Designing a minibinder against a Clostridium FadR/GntR family transcriptional regulator

The surface covered by the binder is a mostly helical face of a FadR/GntR family transcriptional regulator from Clostridium sp., where hydrophobic side chains lie among polar and acidic ones. The binder is a 78-residue minibinder that meets this face with two helices. Every structure and outcome here is a computed prediction, and none comes from an assay.

Target sequence: MEKQEKAYKGVIEYFKNRIMAGELRPGEKLPPEREIAQMLEVSRNSVREALRIMDMTGVISSQQGSGNYITCEFQKSIAETMGMMFAMSQINYQQISQIRYALEQQAFALAVEQASESQMEALEELVKRLDRSMDEQENARIDKQIHFTLALASGNVLLLNILEACSGVIDT

Starting binder: DEEEEEEEMEEEVNSFISDFYEKLDKFMEKLDEDEDDDDDEEERERRRRRRRVFSAIARRVARYLYGLLMMAWAEKKQ

At the start, the binder's first helix runs past target Tyr101, Gln105 and Phe108, and its second stretches from target Glu117 and Met120 to Tyr93. Each design is made from the incumbent, the best binder so far, and compared with it. All edits are to the binder.

Q: Is a design with p.Phe27Trp, p.Phe54His and p.Leu65Phe worth pursuing for predicted binding?

A: No, it is predicted to bind far worse. In the incumbent, Phe27 rests on target Phe108 and Ala109, Leu65 on Tyr101 and Glu104, and Phe54 sits among Phe108, Ala111, Val112, Met120 and Leu123. The edited binder cannot be placed reliably, so its contacts are unknown. Polar histidine may suit that greasy pocket poorly, but the blame cannot be divided.

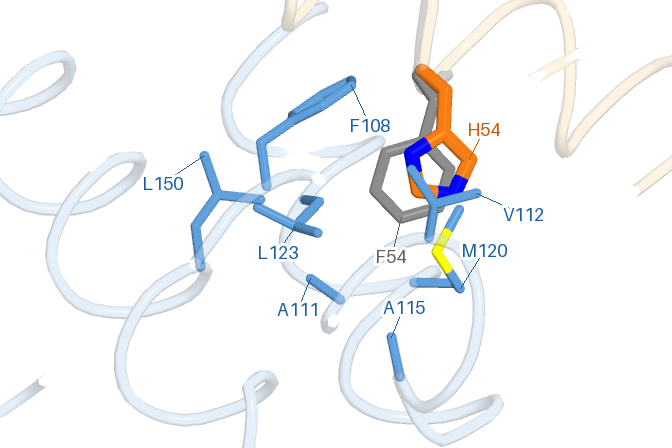
The p.Phe54His edit near target Phe108, Val112, Met120 and Leu123, with the old side chain gray, the new one orange and target residues blue. Each close-up shows one of several predicted models, with close polar atoms joined by dashes; the discussion ignores those that don't recur across predictions.

Q: I need a binder at least as good as the incumbent. Does p.Phe16Thr clear that bar?

A: Yes, it roughly matches it in predicted binding, though a tie leaves the incumbent in place. Threonine still touches target Tyr101 but loses the backbone hydrogen bond to it, while binder Arg46 gains a salt bridge to Glu117. An aromatic ring seems dispensable at this first-helix position.

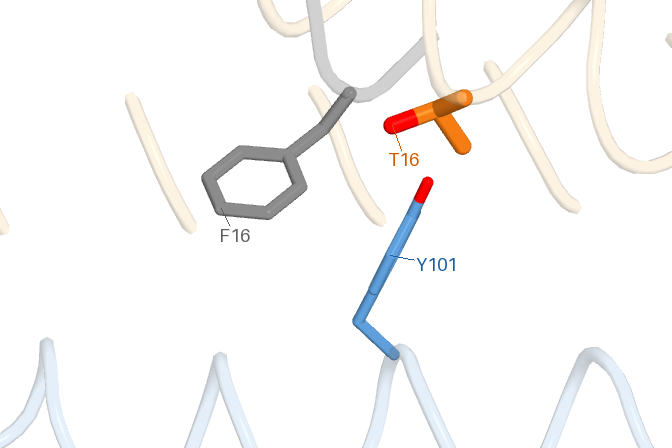
The p.Phe16Thr edit beside target Tyr101.

Q: Is a design with p.Phe16Asn, p.Arg52Tyr and p.Val53Ile predicted to bind better or worse than the incumbent?

A: Neither; it is about the same, and is not kept. Asn16 preserves the contacts with target Tyr101, and Ile53 covers Met120, Leu123 and Glu124 as valine did. Tyr52 gives up the salt bridge to Glu124 and only grazes Asp131. That bridge may be expendable, or offset by a new one from binder Arg46 to Glu117.

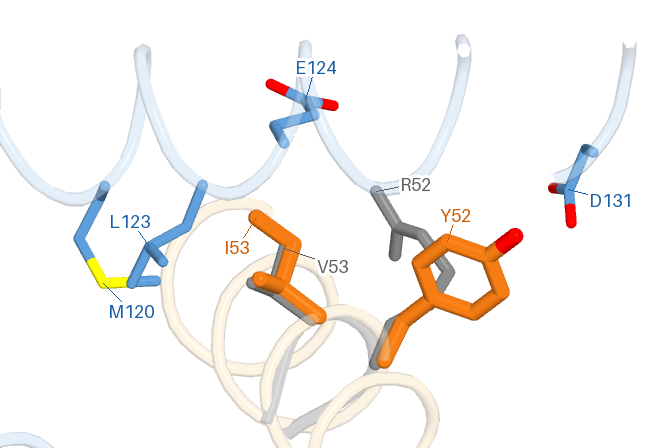
The p.Val53Ile and p.Arg52Tyr edits with target Met120, Leu123, Glu124 and Asp131.

Q: How does p.Leu65Phe alone affect the computed favourability of binding?

A: It goes down, so Leu65 stays. Phenylalanine meets the same target residues as leucine, Tyr101 and Glu104, so the contacts do not explain the loss. A rigid ring may fit this part of the second helix less comfortably.

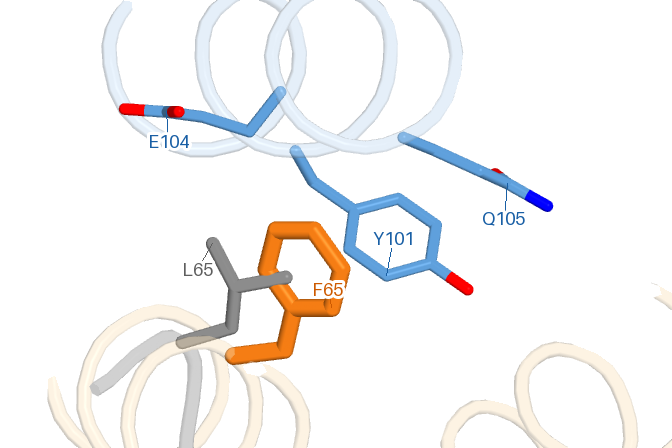
The p.Leu65Phe edit with target Tyr101, Glu104 and Gln105.

Q: After p.Arg60Trp and p.Glu75Tyr, is the binder expected to bind more or less avidly?

A: Less avidly, it seems, and both edits are dropped. Trp60 keeps target Leu130 and reaches Ile146 and His147, but trades arginine's salt bridge to Asp143 for a hydrogen bond. Tyr75 lies against Tyr93 as glutamate did, and binder Arg49, Val53 and Ala72 lose some packing. Added bulk may not repay the lost charge pair, though neither edit is tested alone.

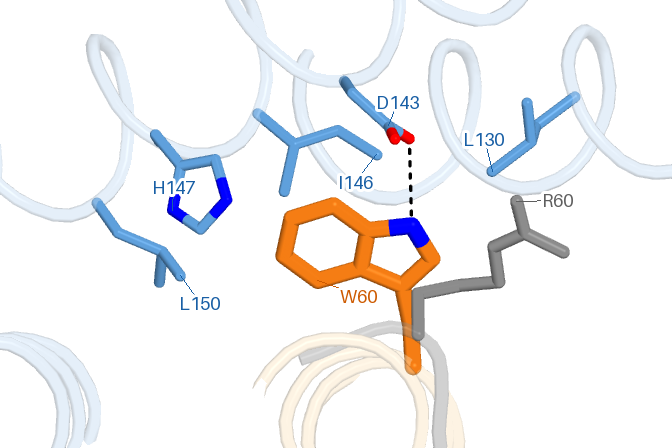
The p.Arg60Trp edit with target Leu130, Asp143, Ile146 and His147.

Q: Do p.Leu31Thr and p.Leu68Met give a design worth pursuing?

A: No, predicted binding is worse. Leu31 only brushed target Val112, and threonine makes no lasting contact. Met68 retains leucine's neighbours, Ser97 and Arg100. The salt bridge from binder Lys30 to Glu113 disappears, which may contribute, but no single cause stands out.

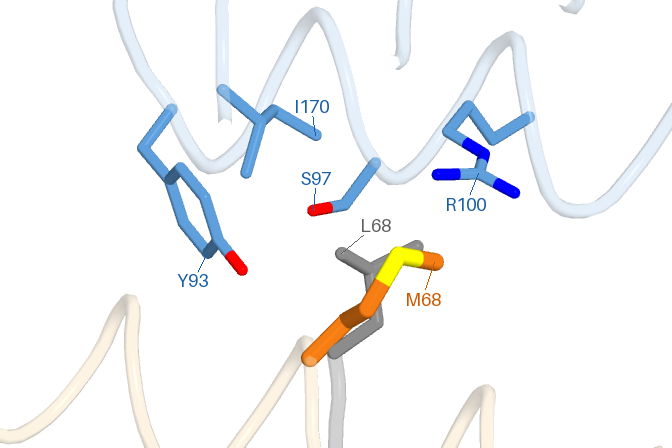
The p.Leu68Met edit with target Tyr93, Ser97, Arg100 and Ile170.

Q: Does a design with p.Lys30Leu and p.Leu68Val at least equal the incumbent?

A: No, its predicted binding falls short. Leucine at 30 cannot form lysine's salt bridge with target Glu113 and loses touch with the target. The shorter Val68 leaves Ser97 and scarcely reaches Arg100. Either loss could account for the drop.

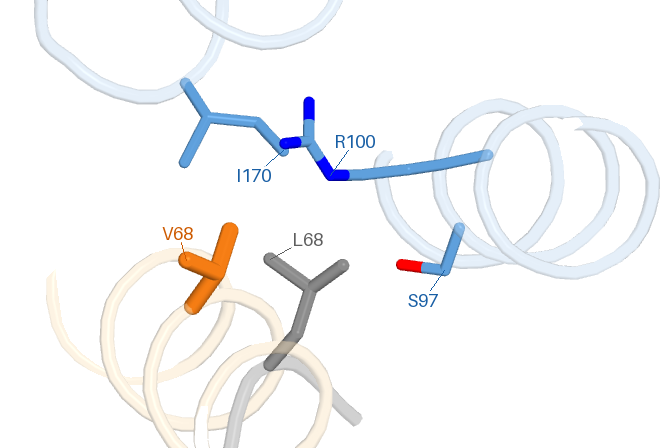
The p.Leu68Val edit with target Ser97, Arg100 and Ile170.

Q: Should p.Arg49Phe be expected to bind better or worse than the incumbent?

A: Better; predicted binding improves, and this design becomes the incumbent. Arginine formed salt bridges with target Glu117 and Glu124, whereas phenylalanine lies against Met120 and Glu121. The first helix also adjusts: binder Leu24 reaches Val112 and Leu31 reaches Glu113, while Lys30 loses its salt bridge. Binder Val61 now meets Phe108. The gain may come from this wider resettling as much as from the ring.

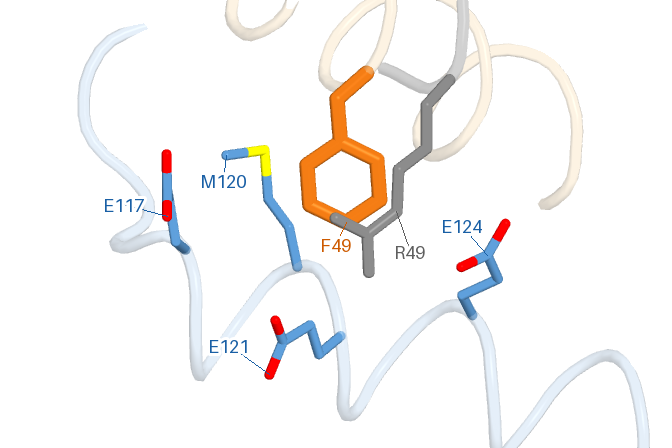
The p.Arg49Phe edit with target Glu117, Met120, Glu121 and Glu124.

Q: What do p.Phe20Asn and p.Leu68Phe do to the modelled favourability of binding?

A: It is essentially unaffected, and neither edit is kept. Position 20 exchanges packing against target Phe108 for a hydrogen bond to Tyr101. Phe68 keeps Arg100 and touches Ser97 in place of Tyr101. The first helix gains contacts with Tyr101 and Gln105 while losing others at Val112 and Glu113, so gains and losses may cancel.

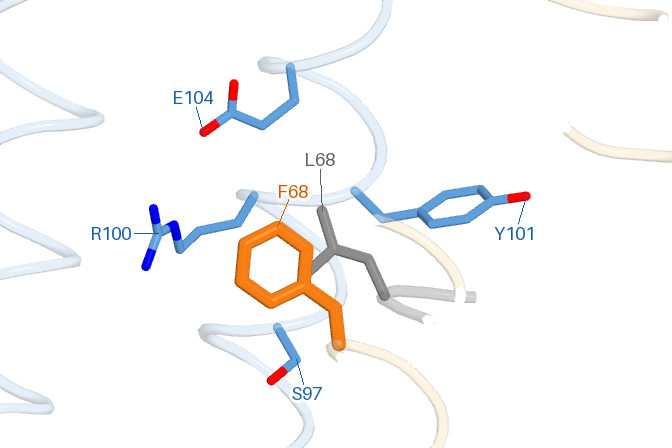
The p.Leu68Phe edit with target Ser97, Arg100, Tyr101 and Glu104.

Q: With p.Phe27Glu and p.Leu69Arg, is predicted binding more or less avid?

A: More avid, it seems, and both edits join Phe49 in the new incumbent. The pose shifts. Phe27 lay against target Val112 and Glu113, whereas Glu27 lies against Phe108 and Ala109. Leu69 touched Tyr101, whereas the long, polar Arg69 reaches Ser97 and hydrogen bonds to it. Binder Asp19 gains a hydrogen bond to Tyr101, and Phe20 moves from Phe108 to Tyr101 and Glu104. The new seating may be the benefit, but neither edit can claim it alone.

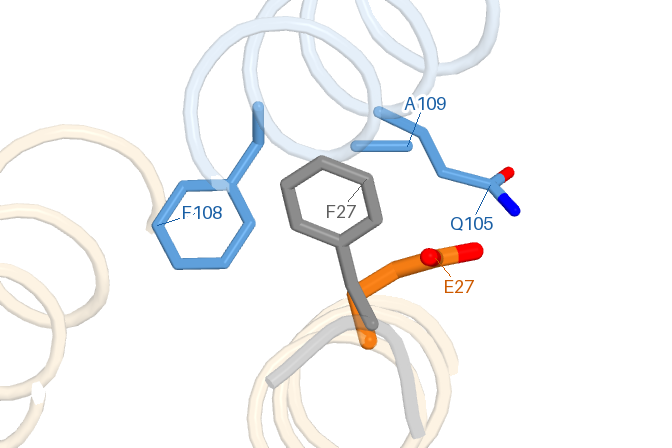
The p.Phe27Glu edit with target Gln105, Phe108 and Ala109, the old binder laid onto the new pose.

Q: Is it worth pursuing p.Arg50Tyr, p.Val53Ile and p.Glu75Gln together?

A: Not for predicted binding, which is about unchanged. Tyr50 stays against target Met120 but loses arginine's hydrogen bonds to the backbone of Val112 and Ala115. Ile53 keeps valine's contacts. Gln75 lets go of Asn92 but retains the packing and backbone hydrogen bond at Tyr93, a bond that needs no charge.

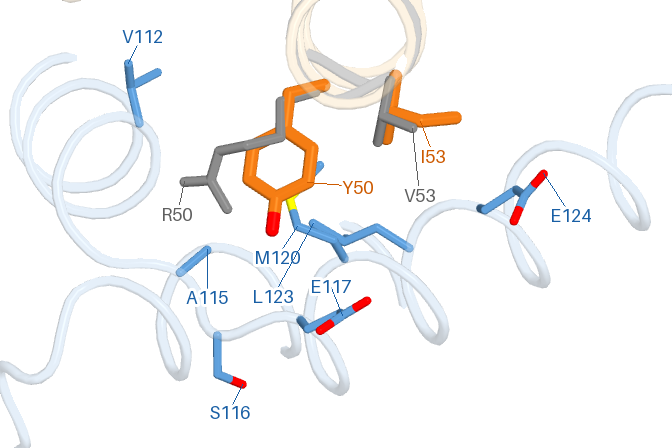
The p.Arg50Tyr and p.Val53Ile edits with target Val112, Ala115, Met120, Leu123 and Glu124.

Q: I want to at least match the incumbent. Do p.Leu24Asn, p.Arg50Tyr and p.Val53Ile manage that?

A: No, the design falls short in predicted binding. Tyr50 and Ile53 behave as in the previous design, which casts suspicion on Asn24. Leucine covered target Gln105 and Phe108, but asparagine touches only Phe108, and binder Lys23 loses its packing against Tyr101. A small amide is probably a poor partner for the Phe108 ring.

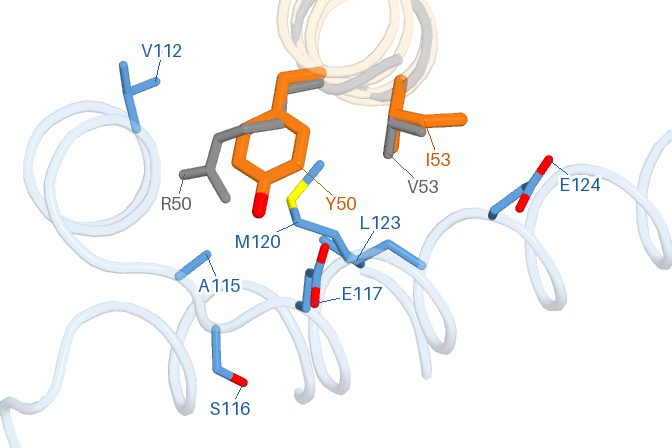
The p.Arg50Tyr and p.Val53Ile edits beside target Val112, Ala115, Glu117, Met120 and Leu123.

Q: Would p.Lys23Glu, p.Phe49Asn and p.Leu65Tyr make predicted binding better or worse?

A: Far worse. Glu23 keeps target Gln105 but loses lysine's hydrogen bond and packing with Tyr101. Asn49 swaps packing against Met120 and Glu124 for a hydrogen bond to Glu124. Tyr65 holds Tyr101 but loses Arg100, and binder Glu27 and Met28 come away from Phe108. The result fits the earlier cost of a ring at 65, though all three edits may contribute.

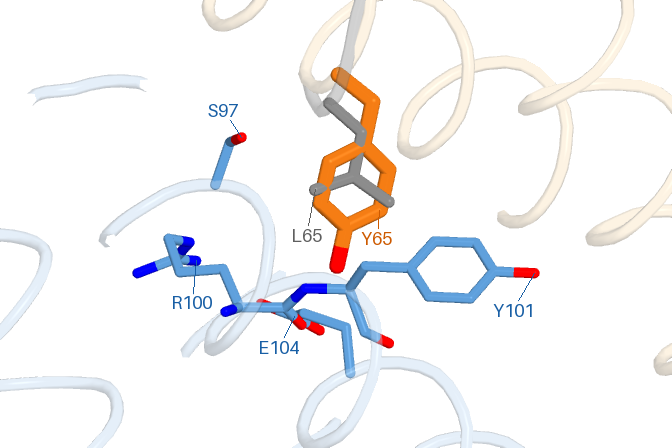
The p.Leu65Tyr edit with target Ser97, Arg100, Tyr101 and Glu104.

Q: How is the predicted favourability of binding affected by p.Lys23Met and p.Ile57Phe?

A: It goes down sharply. Met23 keeps target Gln105 but loses Tyr101, and binder Asp19 also loses its hydrogen bond to that tyrosine. Ile57 fitted among Phe108, Leu123, Ile146 and Leu150; phenylalanine no longer touches Leu123. A crowded pocket and a loosened hold on Tyr101 are both plausible causes.

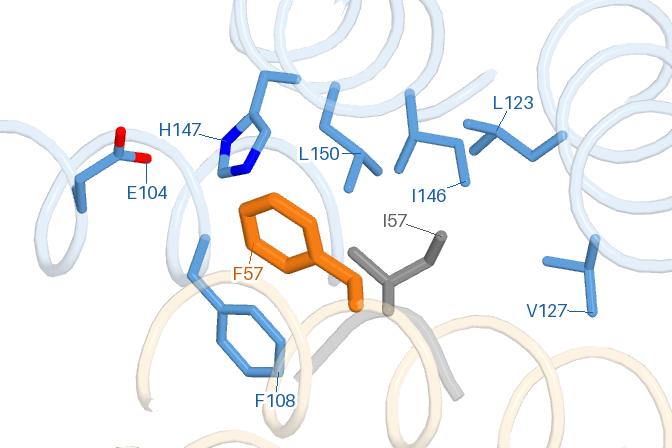
The p.Ile57Phe edit with target Phe108, Leu123, Ile146 and Leu150.

Q: After p.Arg50Tyr and p.Ile57Val, does the modelled binder hold on more or less avidly?

A: Apparently neither, so the incumbent stands. Val57 reaches the same hydrophobic target residues as isoleucine, suggesting that the pocket accepts a slightly smaller branched side chain. Tyr50 again keeps Met120 without the backbone hydrogen bonds, and binder Arg46 loses its salt bridge to Glu117.

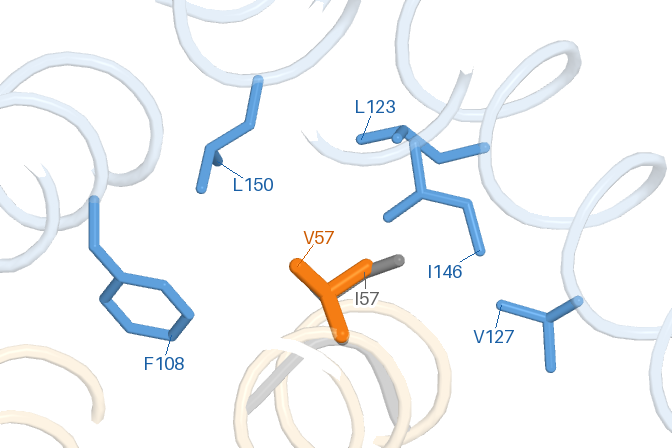
The p.Ile57Val edit with target Phe108, Leu123, Val127, Ile146 and Leu150.

Q: Is a design with p.Phe49Arg and p.Glu75Gln worth pursuing?

A: Not for predicted binding, which stays about level. Restoring Arg49 gives up contact with target Met120 and recovers the salt bridges to Glu117 and Glu124. Gln75 again holds Tyr93. Binder Glu27 comes near the like-charged Glu113, without an evident net cost.

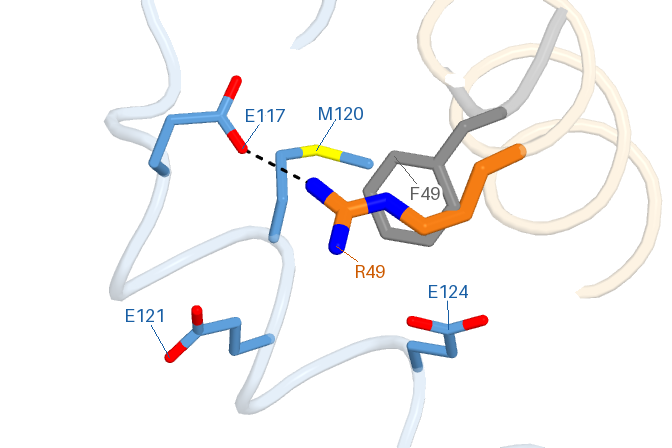
The p.Phe49Arg edit with target Glu117, Met120, Glu121 and Glu124.

Q: Does p.Phe49Arg alone keep the design at least as good as the incumbent?

A: Yes, it about matches it in predicted binding, and Phe49 stays. Salt bridges to target Glu117 and Glu124 again replace the contact with Met120, and binder Ile57 gains Val127. Phenylalanine's earlier advantage thus seems to depend on its setting: with Glu27 and Arg69 present, charge pairing serves equally well.

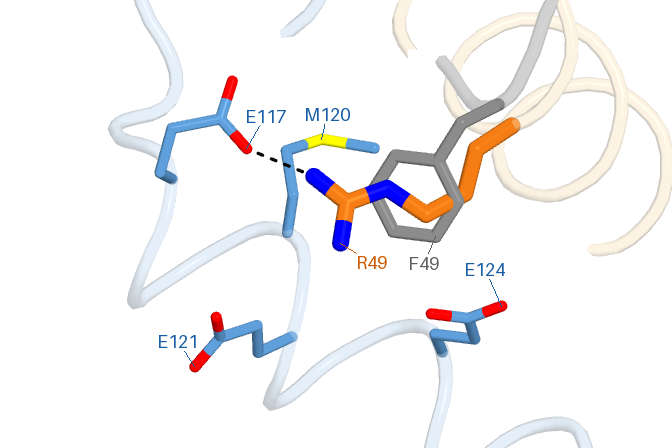
The p.Phe49Arg edit on its own, with target Glu117, Met120, Glu121 and Glu124.

Q: Do p.Val13Ile, p.Phe49Arg and p.Val61Leu make predicted binding better or worse?

A: Better, and this design becomes the incumbent. Val61 touched target Glu104 and His147; the longer leucine also reaches hydrophobic Phe108 and Leu150. Arg49 regains its salt bridges, binder Lys76 gains a hydrogen bond to Gln94, and position 13 has no persistent target contact before or after. Since p.Phe49Arg alone was neutral, fuller packing by Leu61 is the likeliest explanation, although its effect is not separated from that of Ile13.

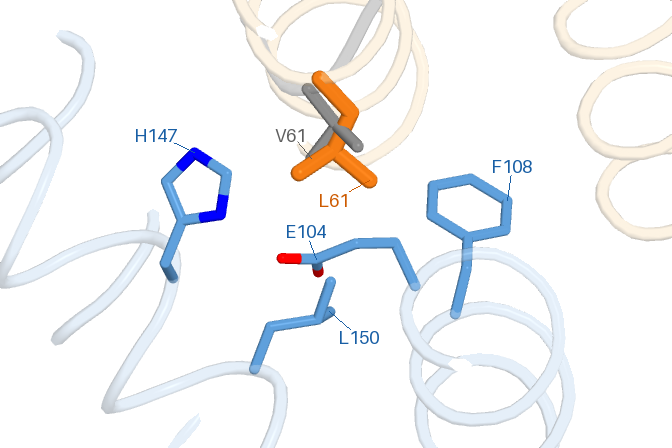
The p.Val61Leu edit with target Glu104, Phe108, His147 and Leu150.

This design is the best overall, with a confidently modelled interface and far better predicted binding than the start. It carries p.Val13Ile, p.Phe27Glu, p.Val61Leu and p.Leu69Arg, with position 49 back to arginine.

Final binder: DEEEEEEEMEEEINSFISDFYEKLDKEMEKLDEDEDDDDDEEERERRRRRRRVFSAIARRLARYLYGLRMMAWAEKKQ

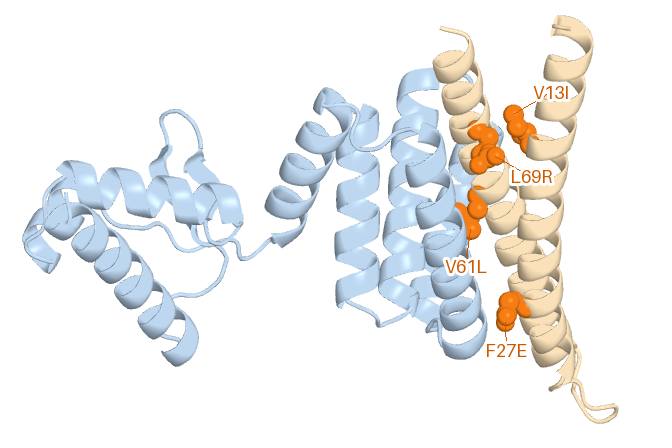
The whole final complex, with the target pale blue, the binder pale orange and side chains that differ from the start as orange spheres.

The predictions favour a well-fitted hydrophobic centre around target Phe108, Met120, Leu123, Ile146 and Leu150. The binder supplies it with leucine at 24 and 61, phenylalanine at 54, and valine or isoleucine at 53 and 57. Leucine at 65 and 68 extends the packing to target Arg100 and Tyr101.

Around that centre they favour polar partners: binder Asp19 and Lys23 for target Tyr101, Arg60 for Asp143, and Arg69 for Ser97, the last adopted together with Glu27. Position 49 takes arginine or phenylalanine in the later pose, and positions 16, 50, 52 and 75 tolerate some change.

They argue most directly against phenylalanine at 65. Combined edits also counsel against tyrosine there, a ring at 57, histidine at 54, asparagine at 24, and replacing Lys23 or Arg60. On this surface, extra bulk seems to pay only where there is room to fill.